# Designing a helical minibinder against HrsA

The target is the heat-responsive suppressor HrsA from Virgibacillus, and the sequence used may represent a single domain of it.

Target sequence: MLTLNKDLIIFCENMNNKERIITKITSLLYRKNYINNKKDFVKKVIEREKAGSTYIGNNVAIPHGESKSVKTNCLVILKSRLPINWDGYVVHVIALFSIHPNINQIEKENYKRYIQAIGDENFVNKLKNTNDKEKIVMLFEND

Starting binder, 86 residues: MLTKEEKKKLRQFRVDLTELDIDLQYAKSVAKDANDDELEELVEELLKQVAQLIKELNIFQEATDVLDENKDFVKKRLKKVRKRKR

Predicted structure:
């Protein structure tokens, strides 16, 4: 199953650019032993972002890294009170997917469900207005 | 000006493109592991096209939102003018 729990929810105020956000999330994943190579993971996420922005509207970006360094397939949610500049877009929510190439069918269906939720304006509005980590996890579980 | 139904279809299309993007990242990893440089380059090009389509949809949605706001503003001003004449 694609992992999402309260330890993968980040609230911040002072992140103002893409690279700092990606580095912060990667450091969390490394500290939690969800990935075993920070440099490789950052490289994969940035390579994808260089091919084109992962901004999907509604103040949301979905950076993602697919790497053999991933030990646990997971979703990280970062909410920022101050706007993040994501390729010229105003972003307040980052949904970062950390995926190993061996991801199975059930996990693929799970991350597709999460993407559909994040693409829904009503869901994103609820997410923006929820400031409790456990409640945020419940939003994704109940969708 | 987009209708409600057209906005819903474009939103779903954006979601579908995002799902495809993630699947293409997986395909890129598979091509890289197989040392298939030609396939890796083809997948990379597809990733660029998907990213460009997502970018274009974002720009279009923003322009549509601005247009809708301007029409709302004009409608509200016309309604106020009509009330004063009554």
């Amino acid at each position: 199953m694609l992992t999402l729990n309260k330890d993968l929810i980040i609230f911040c105020e002072n992140m103002n650019n893409k690279e700092r956000i990606i580095t912060k999330i990667t450091s969390l994943l490394y500290r939690k032993n969800y990935i075993n190579n920070k440099k490789d993971f950052v490289k994969k996420v940035i390579e994808r972002e260089k091919a084109g922005s992962t901004y999907i509207g509604n103040n949301v970006a979905i950076p993602h890294g697919e790497s053999k360094s991933v030990k646990t397939n997971c979703l990280v949610i970062l909410k920022s009170r101050l706007p993040i500049n994501w390729d010229g877009y105003v972003v307040h929510v980052i949904a970062l997917f950390s995926i190993h190439p061996n991801i199975n069918q059930i996990e693929k269906e799970n991350y597709k469900r999460y993407i559909q939720a994040i693409g829904d304006e009503n869901f994103v509005n609820k997410l923006k207005n929820t400031n409790d980590k456990e409640k945020i996890v419940m939003l994704f579980e109940n969708d | 000006m987009l209708t409600k139904e057209e906005k819903k279809k474009l939103r779903q299309f954006r979601v579908d493109l995002t799902e495809l993007d993630i699947d293409l990242q997986y395909a890129k990893s598979v091509a890289k592991d197989a040392n298939d440089d030609e396939l890796e380059e083809l997948v990379e090009e597809l990733l660029k096209q998907v990213a460009q389509l997502i970018k274009e949809l974002n720009i279009f949605q923003e322009a549509t939102d601005v247009l809708d706001e301007n029409k709302d503003f004009v409608k509200k001003r016309l309604k106020k003018v009509r009330k004063r004449k009554r």

The site on HrsA combines a loop running from Gly52 to Asn58, strands carrying His64, Glu66 and Tyr89, and a helical stretch that includes Tyr111, Ile115 and Gln116. Every structure and binding effect described here comes from computation, not measurement. Each variant is made from, and compared with, the best design so far, called the baseline. Mutated residues always belong to the binder.

## Helix 2 and the middle of helix 1

The starting design has no reliably modelled position on HrsA, so its residues have no assignable contacts. The first variant puts proline in place of Glu44, in helix 2. It performs about the same in silico and is not kept. Proline usually disrupts helices, but with the binder still unplaced, the comparison says little about that cost.

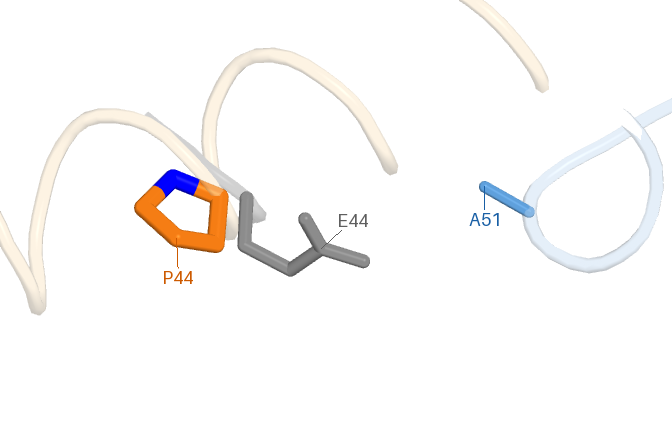
Proline in place of Glu44 near target Ala51, with the old side chain gray, the new one orange and target residues blue. Dashes in these pictures mark polar contacts in a single prediction; the text follows the consensus of the predictions, so the two can differ.

Serine in place of Ile22, in helix 1, is computed to be unfavorable. The placement remains uncertain, so contacts offer no explanation, although serine has less nonpolar surface to bury.

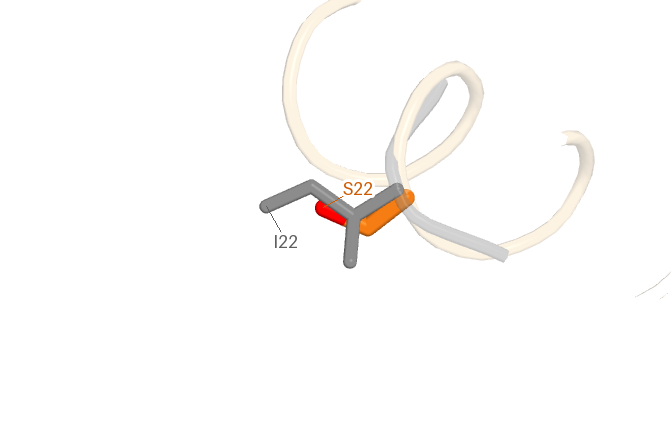
Serine in place of Ile22, with the old binder laid onto the new pose and no target residue close enough to draw.

Methionine in place of the same Ile22 makes no appreciable difference in silico, and isoleucine stays. Neither design settles on the target, but the contrast with serine suggests that hydrophobic bulk matters here.

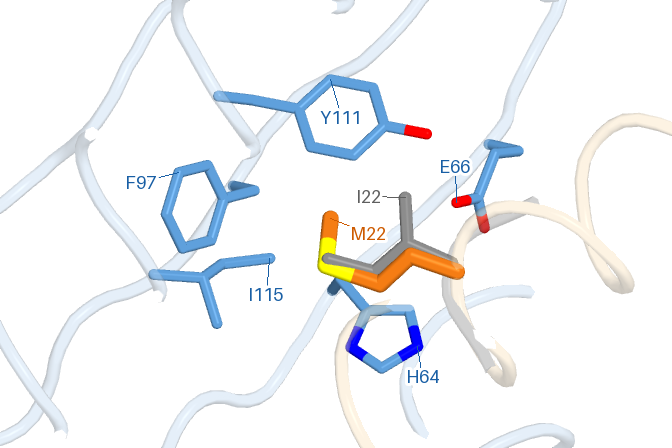
Methionine in place of Ile22, with target His64, Phe97, Tyr111 and Ile115.

One turn earlier comes isoleucine in place of Thr18, again a residue without assignable contacts. This variant is predicted to bind more tightly and becomes the baseline. The binder now adopts a defined position, with Ile18 nestled against target Thr54, Ile56, Ile62 and His64. Exchanging a hydroxyl for hydrocarbon probably provides an anchor in this largely nonpolar patch.

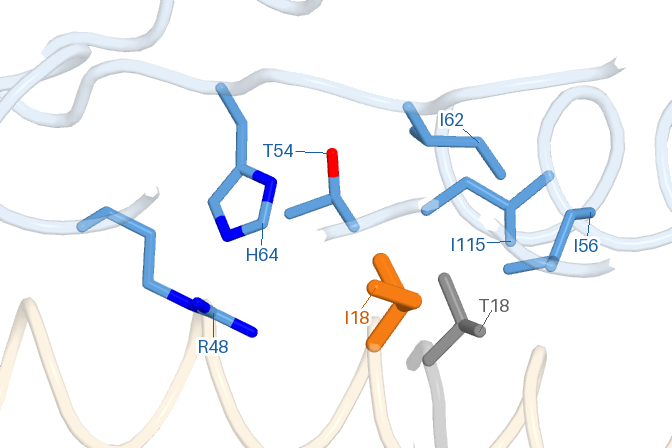
Isoleucine in place of Thr18, with target Thr54, Ile56, Ile62 and His64.

## Along the length of helix 1

The next mutation is histidine in place of Gln12, which hydrogen-bonds to target Gln116. The variant underperforms in silico. His12 rests against target Gly119 instead, while binder Asp23 gains a salt bridge to target Lys108, and binder Gln25 and Ser29 engage target Glu66. The lost hydrogen bond may contribute, but these mixed changes do not clearly explain the result.

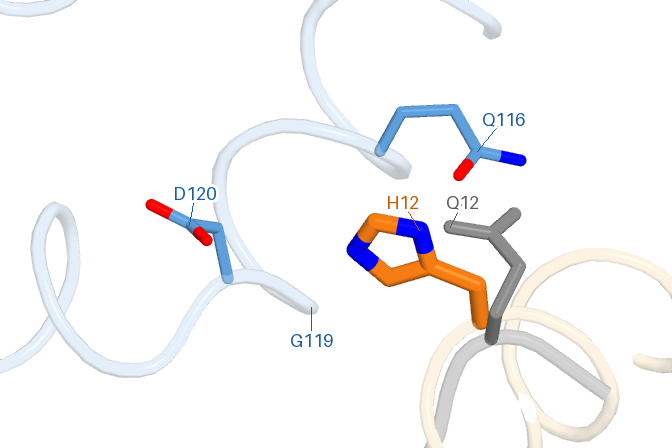
Histidine in place of Gln12, with target Gln116, Gly119 and Asp120.

Arg11 forms a salt bridge with target Glu121. With histidine in place of Arg11, predicted binding is essentially unchanged, and arginine is retained. The ring lies against target Ile56 and Gly119, hydrogen-bonding to their backbones and to target Asn58. These contacts, with small gains further along the helix, plausibly make up for the salt bridge.

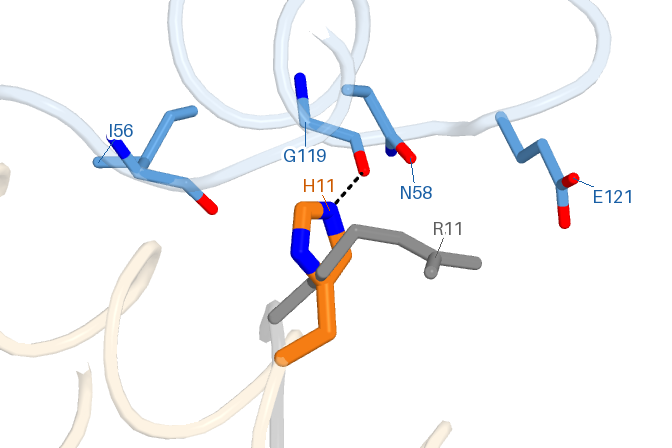
Histidine in place of Arg11, with target Ile56, Asn58, Gly119 and Glu121.

A combined variant has threonine in place of Ile22, methionine in place of Ser29 and tryptophan in place of Glu62. In the baseline, Ile22 lies against target His64 and Tyr111, Ser29 grazes target Glu66, Lys68 and Pro101, and Glu62, in helix 2, leans on target Tyr89. The combination is computed to be strongly unfavorable, and the binder loses its defined position. Lost hydrophobic contact or crowding by the larger residues could be responsible, but no single mutation can be blamed.

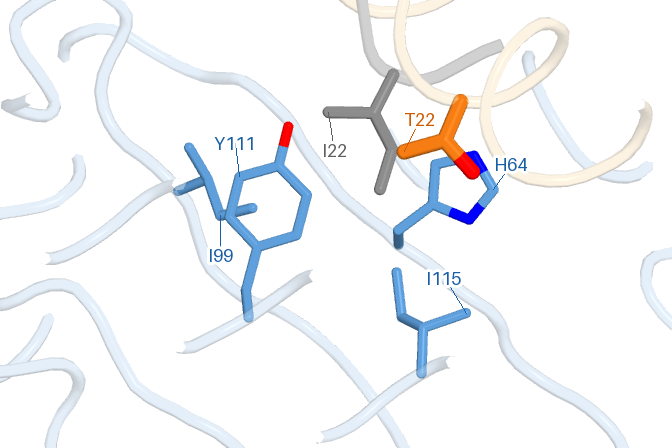
Threonine in place of Ile22, with the variant laid onto the earlier design's pose beside target His64, Ile99, Tyr111 and Ile115.

Histidine in place of Ile18 alters the residue seated among target Thr54, Ile56, Ile62 and His64. The variant is predicted to bind more weakly. His18 keeps the other partners but loses His64, as does binder Ile22, which now meets target Ile115. A flat, polar ring probably fits this patch less well than a branched hydrocarbon.

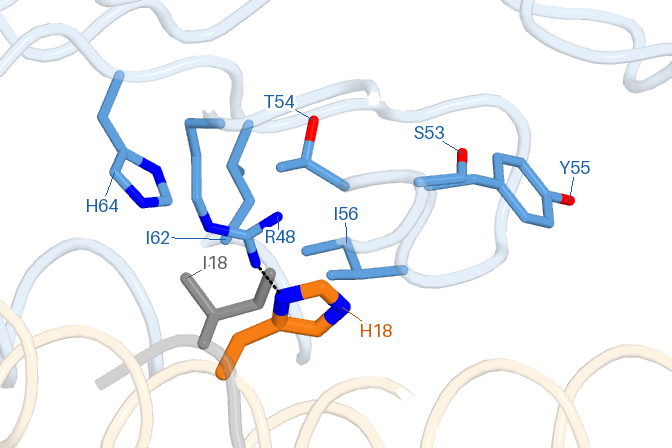
Histidine in place of Ile18, with target Thr54, Ile56, Ile62 and His64.

Serine in place of Ile22 now recurs in a baseline where the isoleucine contacts target His64 and Tyr111. It underperforms by a wide margin in silico, leaving no dependable placement. This single mutation supports the inference that position 22 needs a substantial nonpolar side chain against these rings.

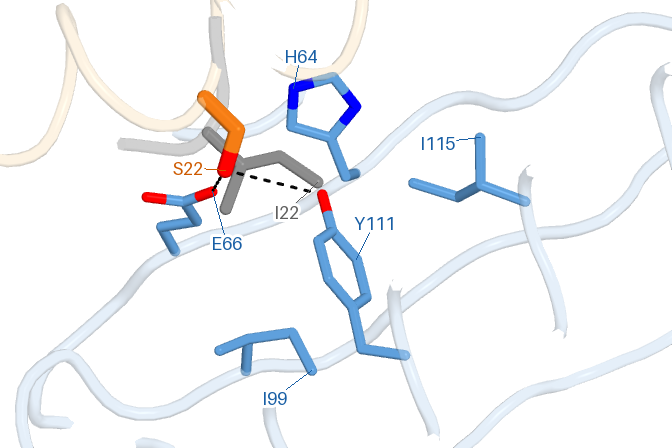
Serine in place of Ile22, with target His64, Ile99, Tyr111 and Ile115.

Glutamate in place of Arg11 reverses the charge of the residue paired with target Glu121. The mutation is computed to be unfavorable, and the position of the binder again becomes uncertain. Repulsion from Glu121, and perhaps target Asp120, is a likely cause.

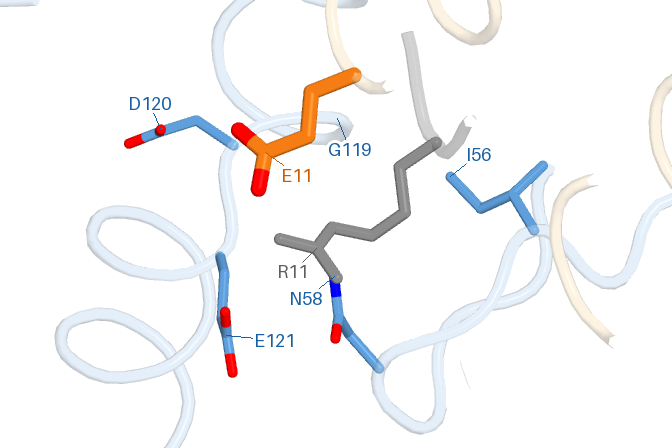
Glutamate in place of Arg11, with target Asn58, Asp120 and Glu121.

Gln25 touches target Arg48 and hydrogen-bonds to target His64. Glycine in place of Gln25 performs comparably in silico and is not adopted. Gly25 only brushes target Glu66, so the glutamine's contacts appear to contribute little overall.

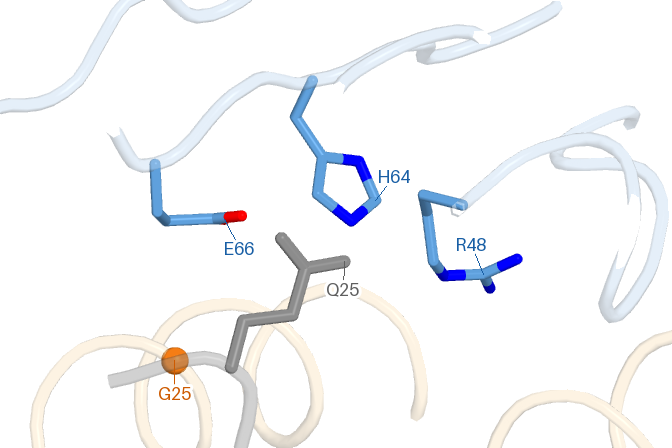
Glycine in place of Gln25, with target Arg48, His64 and Glu66.

## Helix 2 and the flanks of the helix 1 contact

In helix 2, the next variant has glutamate in place of Lys55, which makes no persistent contact with HrsA. It outperforms the baseline in silico and replaces it. Glu55 hydrogen-bonds to target Tyr89, and binder Gln25 gains contact with target Glu66. A carboxylate is a good acceptor for a tyrosine hydroxyl, so the new bond probably helps secure the second helix.

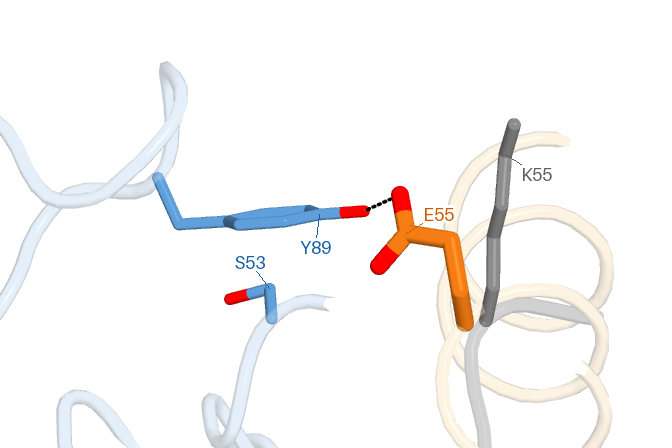
Glutamate in place of Lys55, with target Ser53 and Tyr89.

Three mutations then arrive together in helix 1: alanine in place of Val15, asparagine in place of Asp23 and leucine in place of Tyr26. Beforehand, Val15 contacts target Ile115 and Gln116, Asp23 hydrogen-bonds to target Tyr111 and pairs with target Lys112, and Tyr26 rests on target Pro101. The variant is predicted to bind much more tightly, and all three mutations are carried forward.

Ala15 only skims target Ile56, Ile115 and Gly119. Asn23 keeps the bond to Tyr111 without the salt bridge, and Leu26 spreads across target Glu66, Pro101 and Ile103. Binder Arg11 gains contact with target Gly57 and Asn58, while binder Gln12, Asp16 and Glu19 lose their hydrogen bonds to target Gln116. The helix may be seating itself better, though the credit cannot be divided among the mutations.

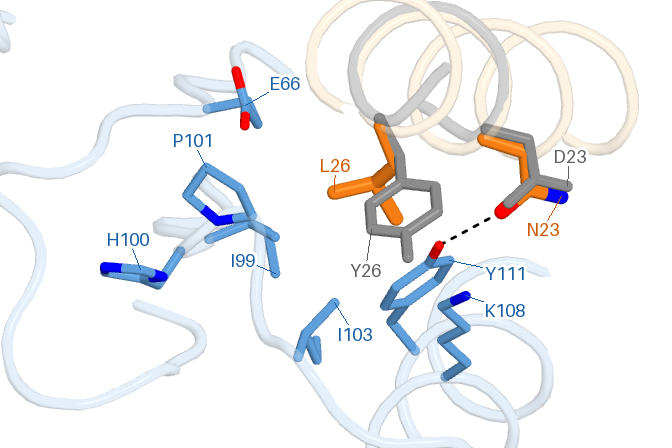
Leucine in place of Tyr26 and asparagine in place of Asp23, with target Glu66, Pro101, Ile103 and Tyr111.

Lysine in place of Arg11 preserves the charge of a residue that now lies along target Gly57 and Asn58 and bridges to target Glu121. Predicted binding is far weaker. Lys11 touches and hydrogen-bonds to Asn58 but loses Gly57 and the salt bridge, and binder Glu19 parts from target Ile115. Charge alone seems insufficient. Since histidine was tolerated in an earlier baseline, a flat group able to donate hydrogen bonds may be what suits this position.

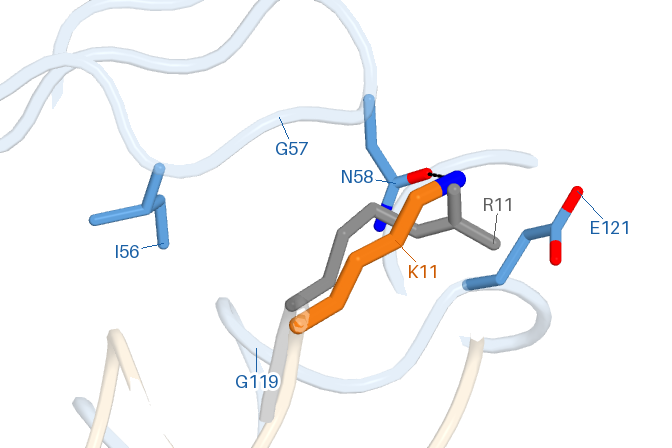
Lysine in place of Arg11, with target Gly57, Asn58 and Glu121.

At this stage Gln25 hydrogen-bonds to target His64 and touches target Glu66. Histidine in place of Gln25 is computed to be neutral, so glutamine remains. His25 contacts target Arg48 and Glu66. Binder Asp21 gains packing against His64 as binder Ile18 loses it, and binder Ser29 gives up its bond to Glu66. As with glycine, the position appears permissive.

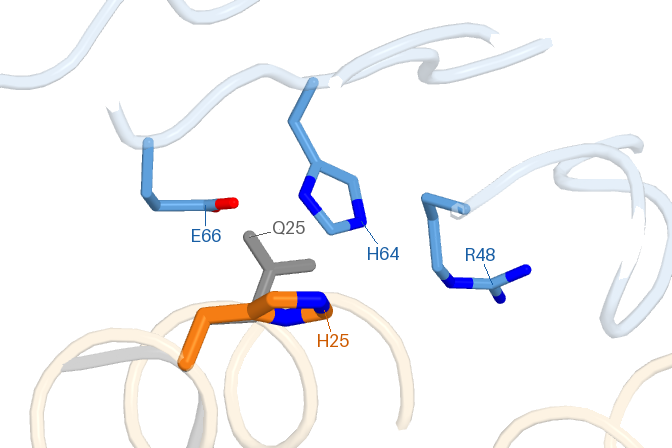
Histidine in place of Gln25, with target Arg48, His64 and Glu66.

Tryptophan in place of Phe73 enlarges a helix 2 residue that has no lasting contact with HrsA. The variant matches the baseline in silico and is set aside. Trp73 also stays clear of the target, which probably explains the lack of effect.

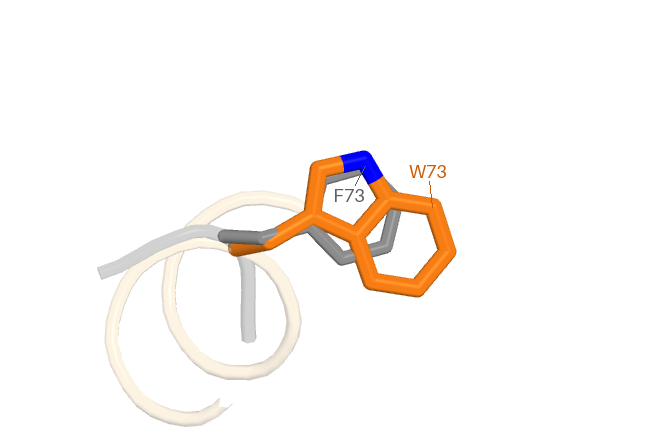
Tryptophan in place of Phe73, with no target residue close enough to draw.

Asparagine in place of Asp16 removes the charge from a helix 1 residue that no longer engages the target consistently. Predicted binding hardly moves, and aspartate is kept. Asn16 makes only a glancing contact with target Gln116, apparently too little to matter.

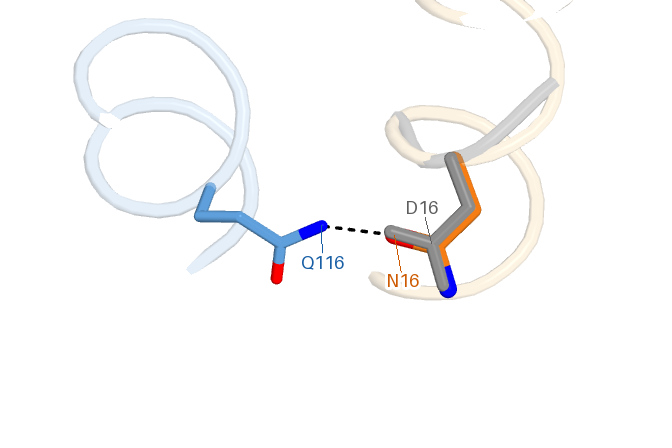
Asparagine in place of Asp16, with target Gln116.

## The assembled interface

The best design carries Ala15, Ile18, Asn23, Leu26 and Glu55. It is predicted to bind far more tightly than the starting design, through a confidently modelled interface.

Final sequence: MLTKEEKKKLRQFRADLIELDINLQLAKSVAKDANDDELEELVEELLKQVAQLIEELNIFQEATDVLDENKDFVKKRLKKVRKRKR

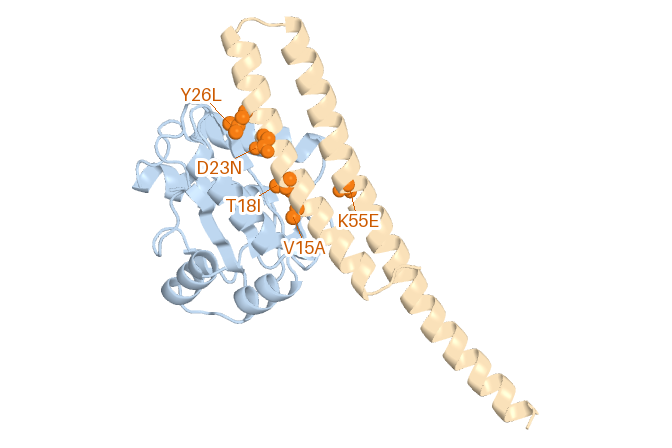
The final complex, with the target pale blue, the binder pale orange and side chains that differ from the start as orange spheres.

The predictions favor a hydrophobic stripe along binder helix 1. Position 18 prefers a branched nonpolar side chain against target Thr54, Ile56, Ile62 and His64, and position 22 needs nonpolar bulk against target His64, Phe97 and Tyr111. Leu26 extends the stripe to target Pro101 and Ile103, although it is supported only in combination with Ala15 and Asn23.

Around this core, the models favor arginine at position 11, reaching target Gly57, Asn58 and Glu121, and a hydrogen-bond acceptor at position 55 for target Tyr89. Binder Asp21 and Asp33 pair with target Arg48 and Lys68, and binder Asn58 bonds to the backbone of target Tyr55, but these positions remain untested. Positions 16, 25 and 73 tolerate the mutations tried, and hydrogen bonds to target Gln116 appear dispensable in the final arrangement. The predictions argue against polar residues at 18, small polar residues at 22, histidine at 12, and either glutamate or lysine at 11.